# Tuning a minibinder against the phenylalanine-tRNA ligase beta subunit

The surface this binder covers is a patch of beta strand, bordered by a helix and loops, where hydrophobic side chains sit among charged ones. It belongs to the beta subunit of Streptococcus phenylalanine-tRNA ligase, and the sequence used here may represent a single domain.

Target sequence: MLLKSIYQLLKVNEPALIFEDITKYPSVSRDIALLLAESVSHHDIVSAIESSGVKRLTAIKLFDVYAGNNIAEGYKSMAYSLTFQNPNDNLTDEEVAKYMEKITKSLVEKVNAEIR

Starting minibinder, 93 residues: SREERRETYERFAKGLEKLEKKKELGLEDLISDSEVNEVFRIGSIPLLELFEEKGISFGAFKKIMNELEEIKKKDPIRGLQLMKEAIEFLESN

Modelled complex:
Amino acid sequence: MLLKSIYQLLKVNEPALIFEDITKYPSVSRDIALLLAESVSHHDIVSAIESSGVKRLTAIKLFDVYAGNNIAEGYKSMAYSLTFQNPNDNLTDEEVAKYMEKITKSLVEKVNAEIR
Amino acid sequence: SREERRETYERFAKGLEKLEKKKELGLEDLISDSEVNEVFRIGSIPLLELFEEKGISFGAFKKIMNELEEIKKKDPIRGLQLMKEAIEFLESN
């Protein structure tokens, strides 16, 4: 019983030794600010970003909401941090720029976002 | 997403706790406007997400945020405490 429990712990740690730490390349994050109709929800925006088909996108994080001065009535601004990672290599700035273009296009098409 | 909301809430709660400790120690003069505003911004994220989850309009969210902002201007820690209470109320209901 005790030896089997110890062995299970060692077995779980063994998969971590299969180059996960060695082959894990740095994440790259980019911020994007959106002007949106108030009716567009956070869920709608996440859905639009996910539907862009960018497979290397690993996180979508809302980090600011604004509807004060300089925003037309009926509109709001929402800012997102988008995180990308290639499990097999570093990401280049050119690759990330292409991902942002795809995501931007989906946001314009699906939720009529204005990119700020 | 629910895990991300909890992480953001915890950052907000820690920021508020830090400010409460400063006030408790008589160090209120060391609390900057930018520090208060950063904690307020962080808290607005889970609050918005909960409003959307409950089907509550953005207009109602704006009204609550304006009220919280006015309280924050007069008593920064109290404004943040009320924001925390609102988040916790919505999580429980």

Every structure and every change in binding described here comes from computational prediction, with nothing measured at the bench.

In the starting model, the binder's second helix lays R41, I45 and L48 along the target strand that runs from L62 to V65, while E49 and E52 meet the target's H42. From the third helix, F58 and K62 reach the target's loop residues E38 and A67. Each mutant is made from the best design so far, called the parent, and compared with it.

## 1. R11→I

The prediction puts R11→I about level with the parent. Position 11 is in the binder's first helix, and neither arginine nor isoleucine keeps up a contact with the target here. The binder's placement shifts, but trading a charge for a hydrophobic side chain brings no clear benefit, and the parent stays.

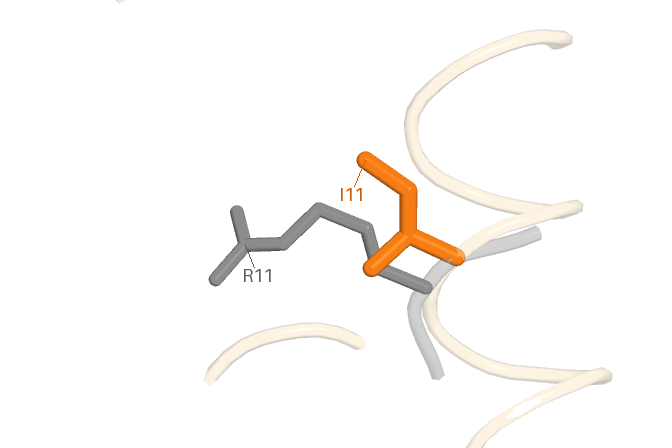
R11→I, with the old side chain gray and the new one orange; target residues, blue in these close-ups, are too distant to be drawn here. Throughout, dashed lines are the polar contacts of just the one model drawn; a bond that most other predictions lack is treated as absent in the text.

## 2. R41→H

R41→H comes out far behind in the prediction. In the parent, this helix 2 arginine donates a hydrogen bond to the backbone of target F63 and lies against D64. With histidine, the binder has no reliable placement on the target. Histidine is shorter and mostly uncharged, so it probably cannot reach that backbone or complement the acidic D64 as well.

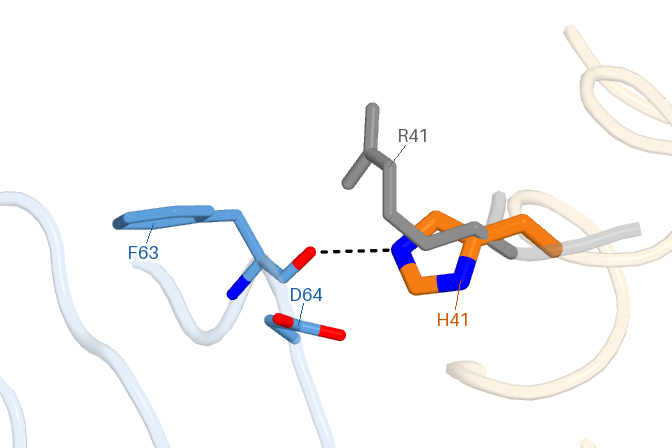
R41→H beside the target's F63 and D64.

## 3. I45→Y + F58→N

With I45→Y + F58→N, the design falls far behind. The parent's I45 rests on target L62, F63 and D64, while F58 nestles among target E38, V65, A67 and K76. The mutant finds no convincing way to dock. Tyrosine may crowd the strand, and a small, polar asparagine is a poor substitute for a phenyl ring, but either swap could be responsible.

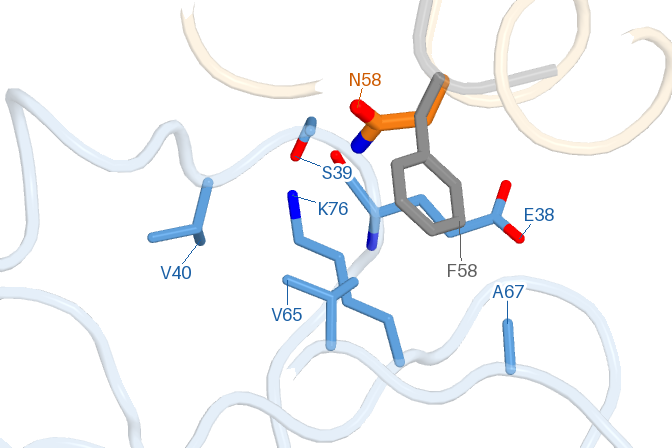
F58→N, overlaid on the parent's pose, among target residues including E38, V65, A67 and K76.

## 4. I45→H + F58→A

A different pair at the same positions, I45→H + F58→A, also trails by a wide margin. Again there is no trustworthy complex to inspect. Histidine puts a polar ring where isoleucine covered the strand, and alanine removes nearly all of F58's side chain. Together, these two mutants suggest that at least one of the positions needs its hydrophobic shape.

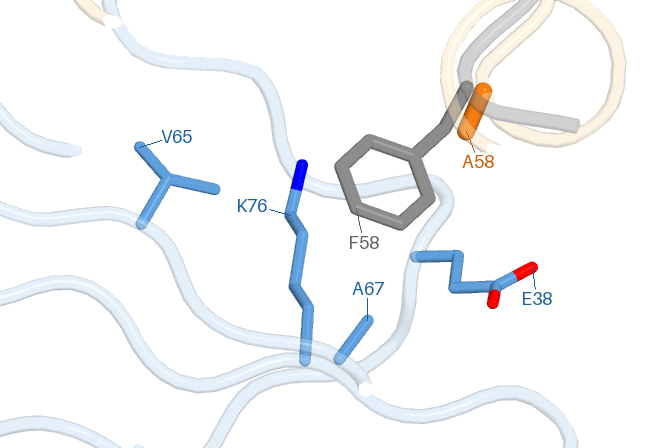
F58→A, overlaid on the parent's pose, with target E38, V65, A67 and K76.

## 5. E52→L + K62→R

E52→L + K62→R lands far behind the parent. E52 ordinarily sits against target S41 and H42 and accepts a hydrogen bond from the H42 backbone. K62 forms a salt bridge with target E38 and touches A67.

The mutant's position on the target is uncertain. Arginine keeps the positive charge, whereas a leucine side chain cannot hydrogen bond, so chemistry casts more suspicion on E52→L, although the pair does not separate them.

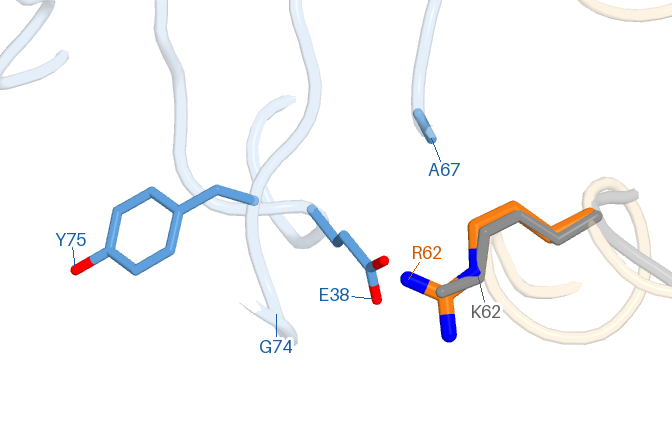
K62→R, overlaid on the parent's pose, near target E38, A67, G74 and Y75.

## 6. I45→V + E52→A

The prediction places I45→V + E52→A a long way behind. Both swaps shorten side chains on helix 2, and no dependable docking remains. Valine offers one carbon less to the target strand, and alanine lacks the carboxylate that bonds to the backbone of target H42. Losing that bond is a plausible cause, though trimming I45 may matter too.

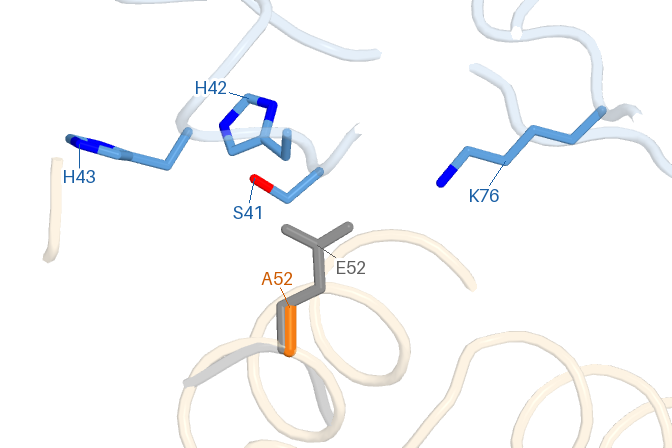
E52→A, overlaid on the parent's pose, with target S41, H42, H43 and K76.

## 7. R11→I + K18→V

R11→I + K18→V comes out ahead in the prediction. Neither helix 1 position had a lasting target contact, but both now meet the target's N-terminal stretch: I11 leans on Y7 and L10, and V18 on I6. The binder's own E38 and V39 also pick up target L3, while E49 loosens its contact with target H42.

Replacing two charges with hydrophobic side chains seems to give that greasy stretch somewhere to settle. Since R11→I alone made little difference, K18→V appears necessary for the gain, by itself or in partnership with I11. Both swaps enter the new parent.

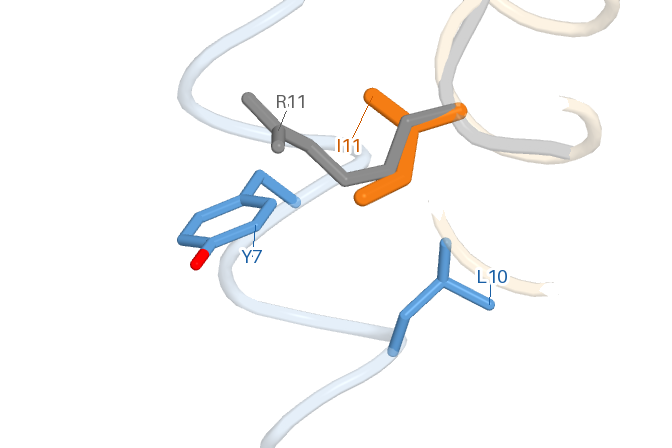
R11→I with target Y7 and L10, the old binder overlaid on the new pose.

## 8. V18→K + L48→F

The mutant carrying V18→K + L48→F finishes behind. Restoring lysine removes the contact with target I6, and the binder's contacts with target Y7 and L3 go too. On helix 2, F48 extends beyond leucine's partner, target V65, to reach L62 and M78. The loss around the target's N-terminus may outweigh that wider coverage. The parent keeps V18 and L48.

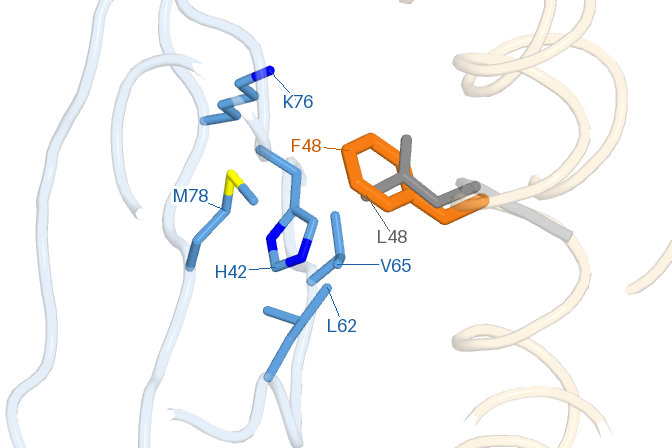
L48→F among target H42, L62, V65, K76 and M78.

## 9. E49→L

E49→L moves the design ahead. The parent's glutamate, on helix 2, only grazes target H42, whereas leucine sits firmly against it. A histidine ring has flat faces that suit nonpolar contact, and leucine is easier to take out of water than a carboxylate, which probably explains the predicted gain. L49 is carried forward.

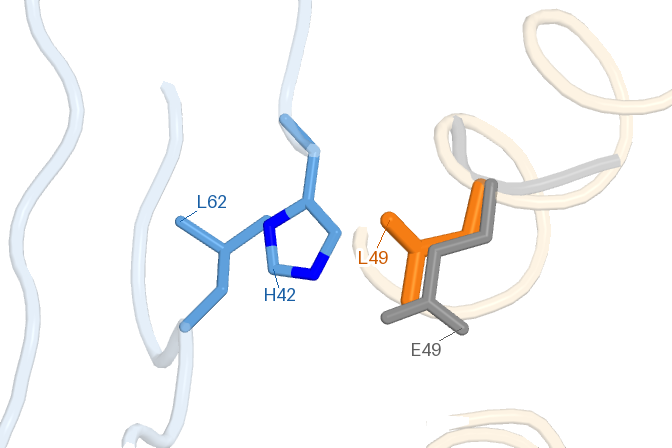
E49→L next to the target's H42 and L62.

## 10. L48→F

On its own, L48→F roughly ties with the parent. The ring again spans target L62, V65 and M78, where leucine met only V65, and binder L49 gains a contact with L62. However, binder F61 loses its contact with V65, so the larger residue may simply redistribute the packing. L48 stays.

The tie also points to V18→K as the likelier cause of mutant 8's setback, although the two parents differ at position 49.

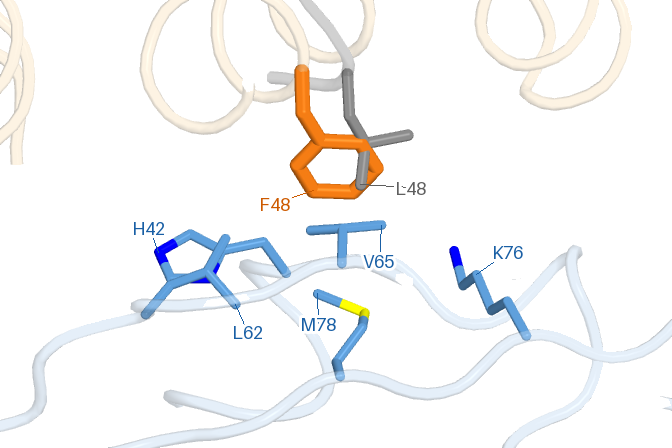
L48→F with the target's L62, V65 and M78, along with H42 and K76.

## 11. L49→Q

L49→Q drops behind in the prediction. Glutamine only brushes target H42 and L62, giving up leucine's close fit against H42, and the binder shifts. Neutral glutamine and charged glutamate have now both fared worse than leucine, which suggests that the position benefits from nonpolar surface, beyond simply losing a charge.

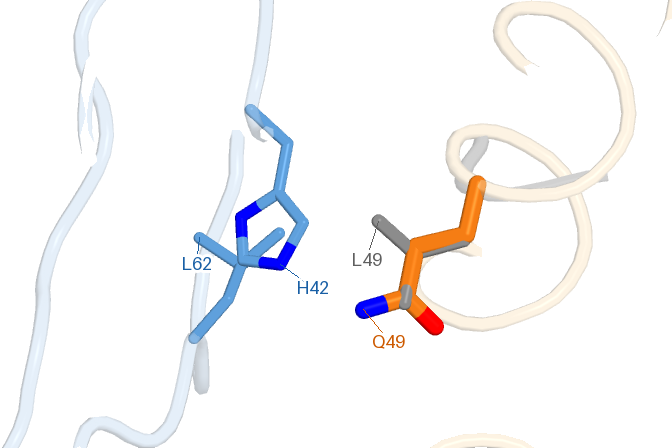
L49→Q beside target H42 and L62.

## 12. S44→K + N93→Q

With S44→K + N93→Q, the mutant comes out ahead. Serine 44, on helix 2, scarcely reached target V65. In a shifted pose, lysine lies along V65, hydrogen bonds to its backbone and forms a salt bridge with target D64. Its long hydrocarbon stem and charged tip suit a spot where a hydrophobic residue adjoins an acid.

Position 93, at the binder's C-terminus, has no persistent target contact before or after. K44 is therefore the likelier contributor, though it is not tested alone. Both swaps join the parent.

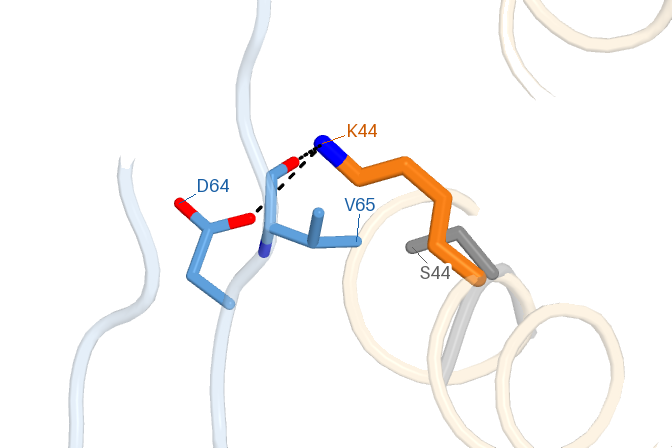
S44→K with the target's D64 and V65.

## 13. E52→D + F58→I

E52→D + F58→I ends up far behind. The parent's E52 bonds to the backbone of target H42, and F58 fills the space by target V65 and A67, but the mutant cannot be placed with any certainty. Aspartate keeps the charge with less reach, and isoleucine stays hydrophobic without the flat ring. Length or shape apparently matters at one or both sites.

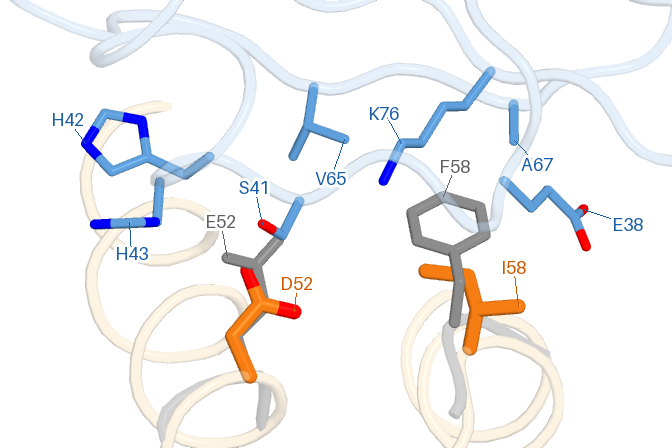
E52→D and F58→I, overlaid on the parent's pose, with target residues including S41, H42, V65 and A67.

## 14. L48→Q + K62→R

The prediction leaves L48→Q + K62→R far behind. Q48 still touches target V65, but brings a polar amide to a hydrophobic partner. R62 keeps its contacts with target E38 and A67 and adds hydrogen bonds to the A67 and Y75 backbones, while losing the salt bridge that this parent's lysine makes with E73.

The binder also moves: its E4 bonds to the backbone of target L62, and K44 stops lying against V65. Poorer packing around V65 may cost more than the new bonds return, though neither swap can be singled out.

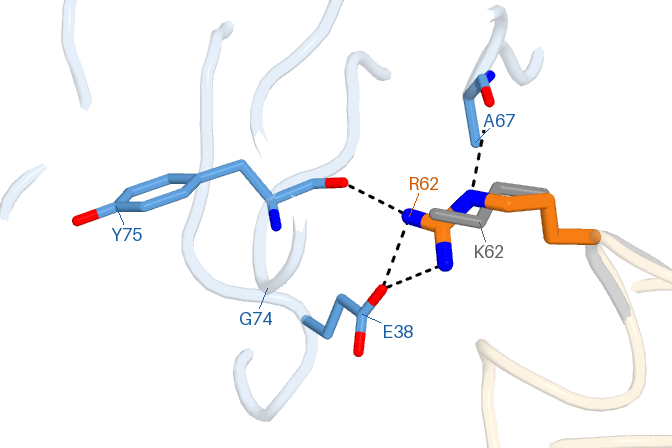
K62→R with target E38, A67, G74 and Y75, the old binder overlaid on the new pose.

## 15. L48→F + L49→E

L48→F + L49→E trails the parent by a large margin. F48 once more reaches target L62 and M78 as well as V65, but E49 merely skims H42 and L62. The pose changes, and K44 loses its packing against V65. Earlier single swaps make the loss of L49 the main suspect, although phenylalanine may also be less welcome with K44 a helical turn away.

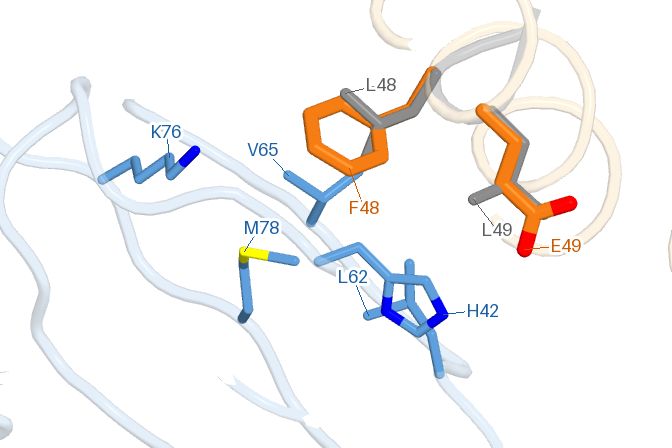
L48→F and L49→E near target H42, L62, V65 and M78, the old binder overlaid on the new pose.

## 16. R41→K + L48→S

R41→K + L48→S comes out far behind in the prediction. Lysine still rests on target D64 but lacks arginine's hydrogen bond to the F63 backbone. Serine hardly reaches target V65, and K44's packing there is lost as well. A new salt bridge between binder E52 and target K76 does not make up the difference. Both swaps plausibly loosen the modelled grip on the strand.

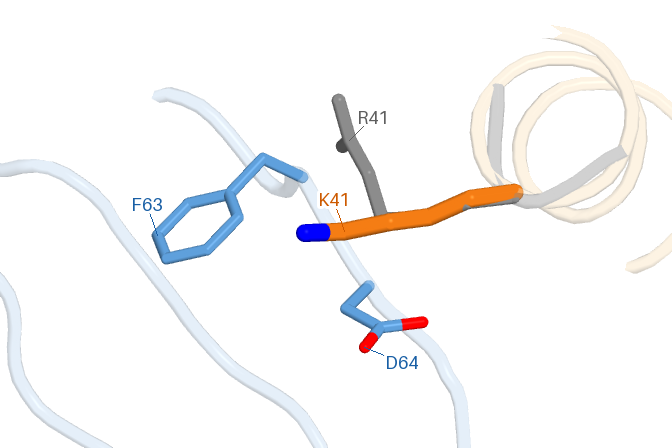
R41→K with target F63 and D64, the old binder overlaid on the new pose.

## What this target wants from a binder

The best design is mutant 12, which carries R11→I + K18→V + S44→K + E49→L + N93→Q. It comes out far ahead of the starting design, with a confidently predicted interface.

Final sequence: SREERRETYEIFAKGLEVLEKKKELGLEDLISDSEVNEVFRIGKIPLLLLFEEKGISFGAFKKIMNELEEIKKKDPIRGLQLMKEAIEFLESQ

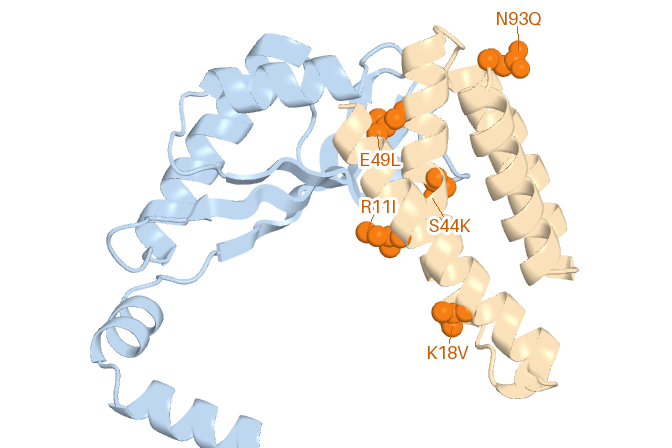
The final complex, with the target pale blue, the binder pale orange and side chains that differ from the start shown as orange spheres.

The predictions favor a helix that meets the target strand with both long basic side chains and hydrophobic ones. Arginine at binder position 41 and lysine at 44 bond to the target backbone on either side of D64, while I45 and L48 cover the stretch from L62 to V65. At target H42, the favored partners are a leucine at 49 and a glutamate at 52 that reaches the backbone, with binder E4 adding a hydrogen bond. On helix 3, F58 and F61 close around target V65, and K62 pairs with target E38 and E73. The case for I45, E52, F58 and K62 rests on their contacts and on paired swaps only.

Hydrophobic residues at binder positions 11 and 18 are favored as a pair, but their contacts with the target's N-terminus are not part of the final predicted interface, so their role is less certain.

The predictions argue against histidine at 41 and polar residues at 49 and, through paired swaps, against polar residues at 48 or smaller ones at 52 and 58. Extra bulk at 48 earns nothing, and even swaps that conserve charge or hydrophobicity deserve caution when they change a side chain's reach.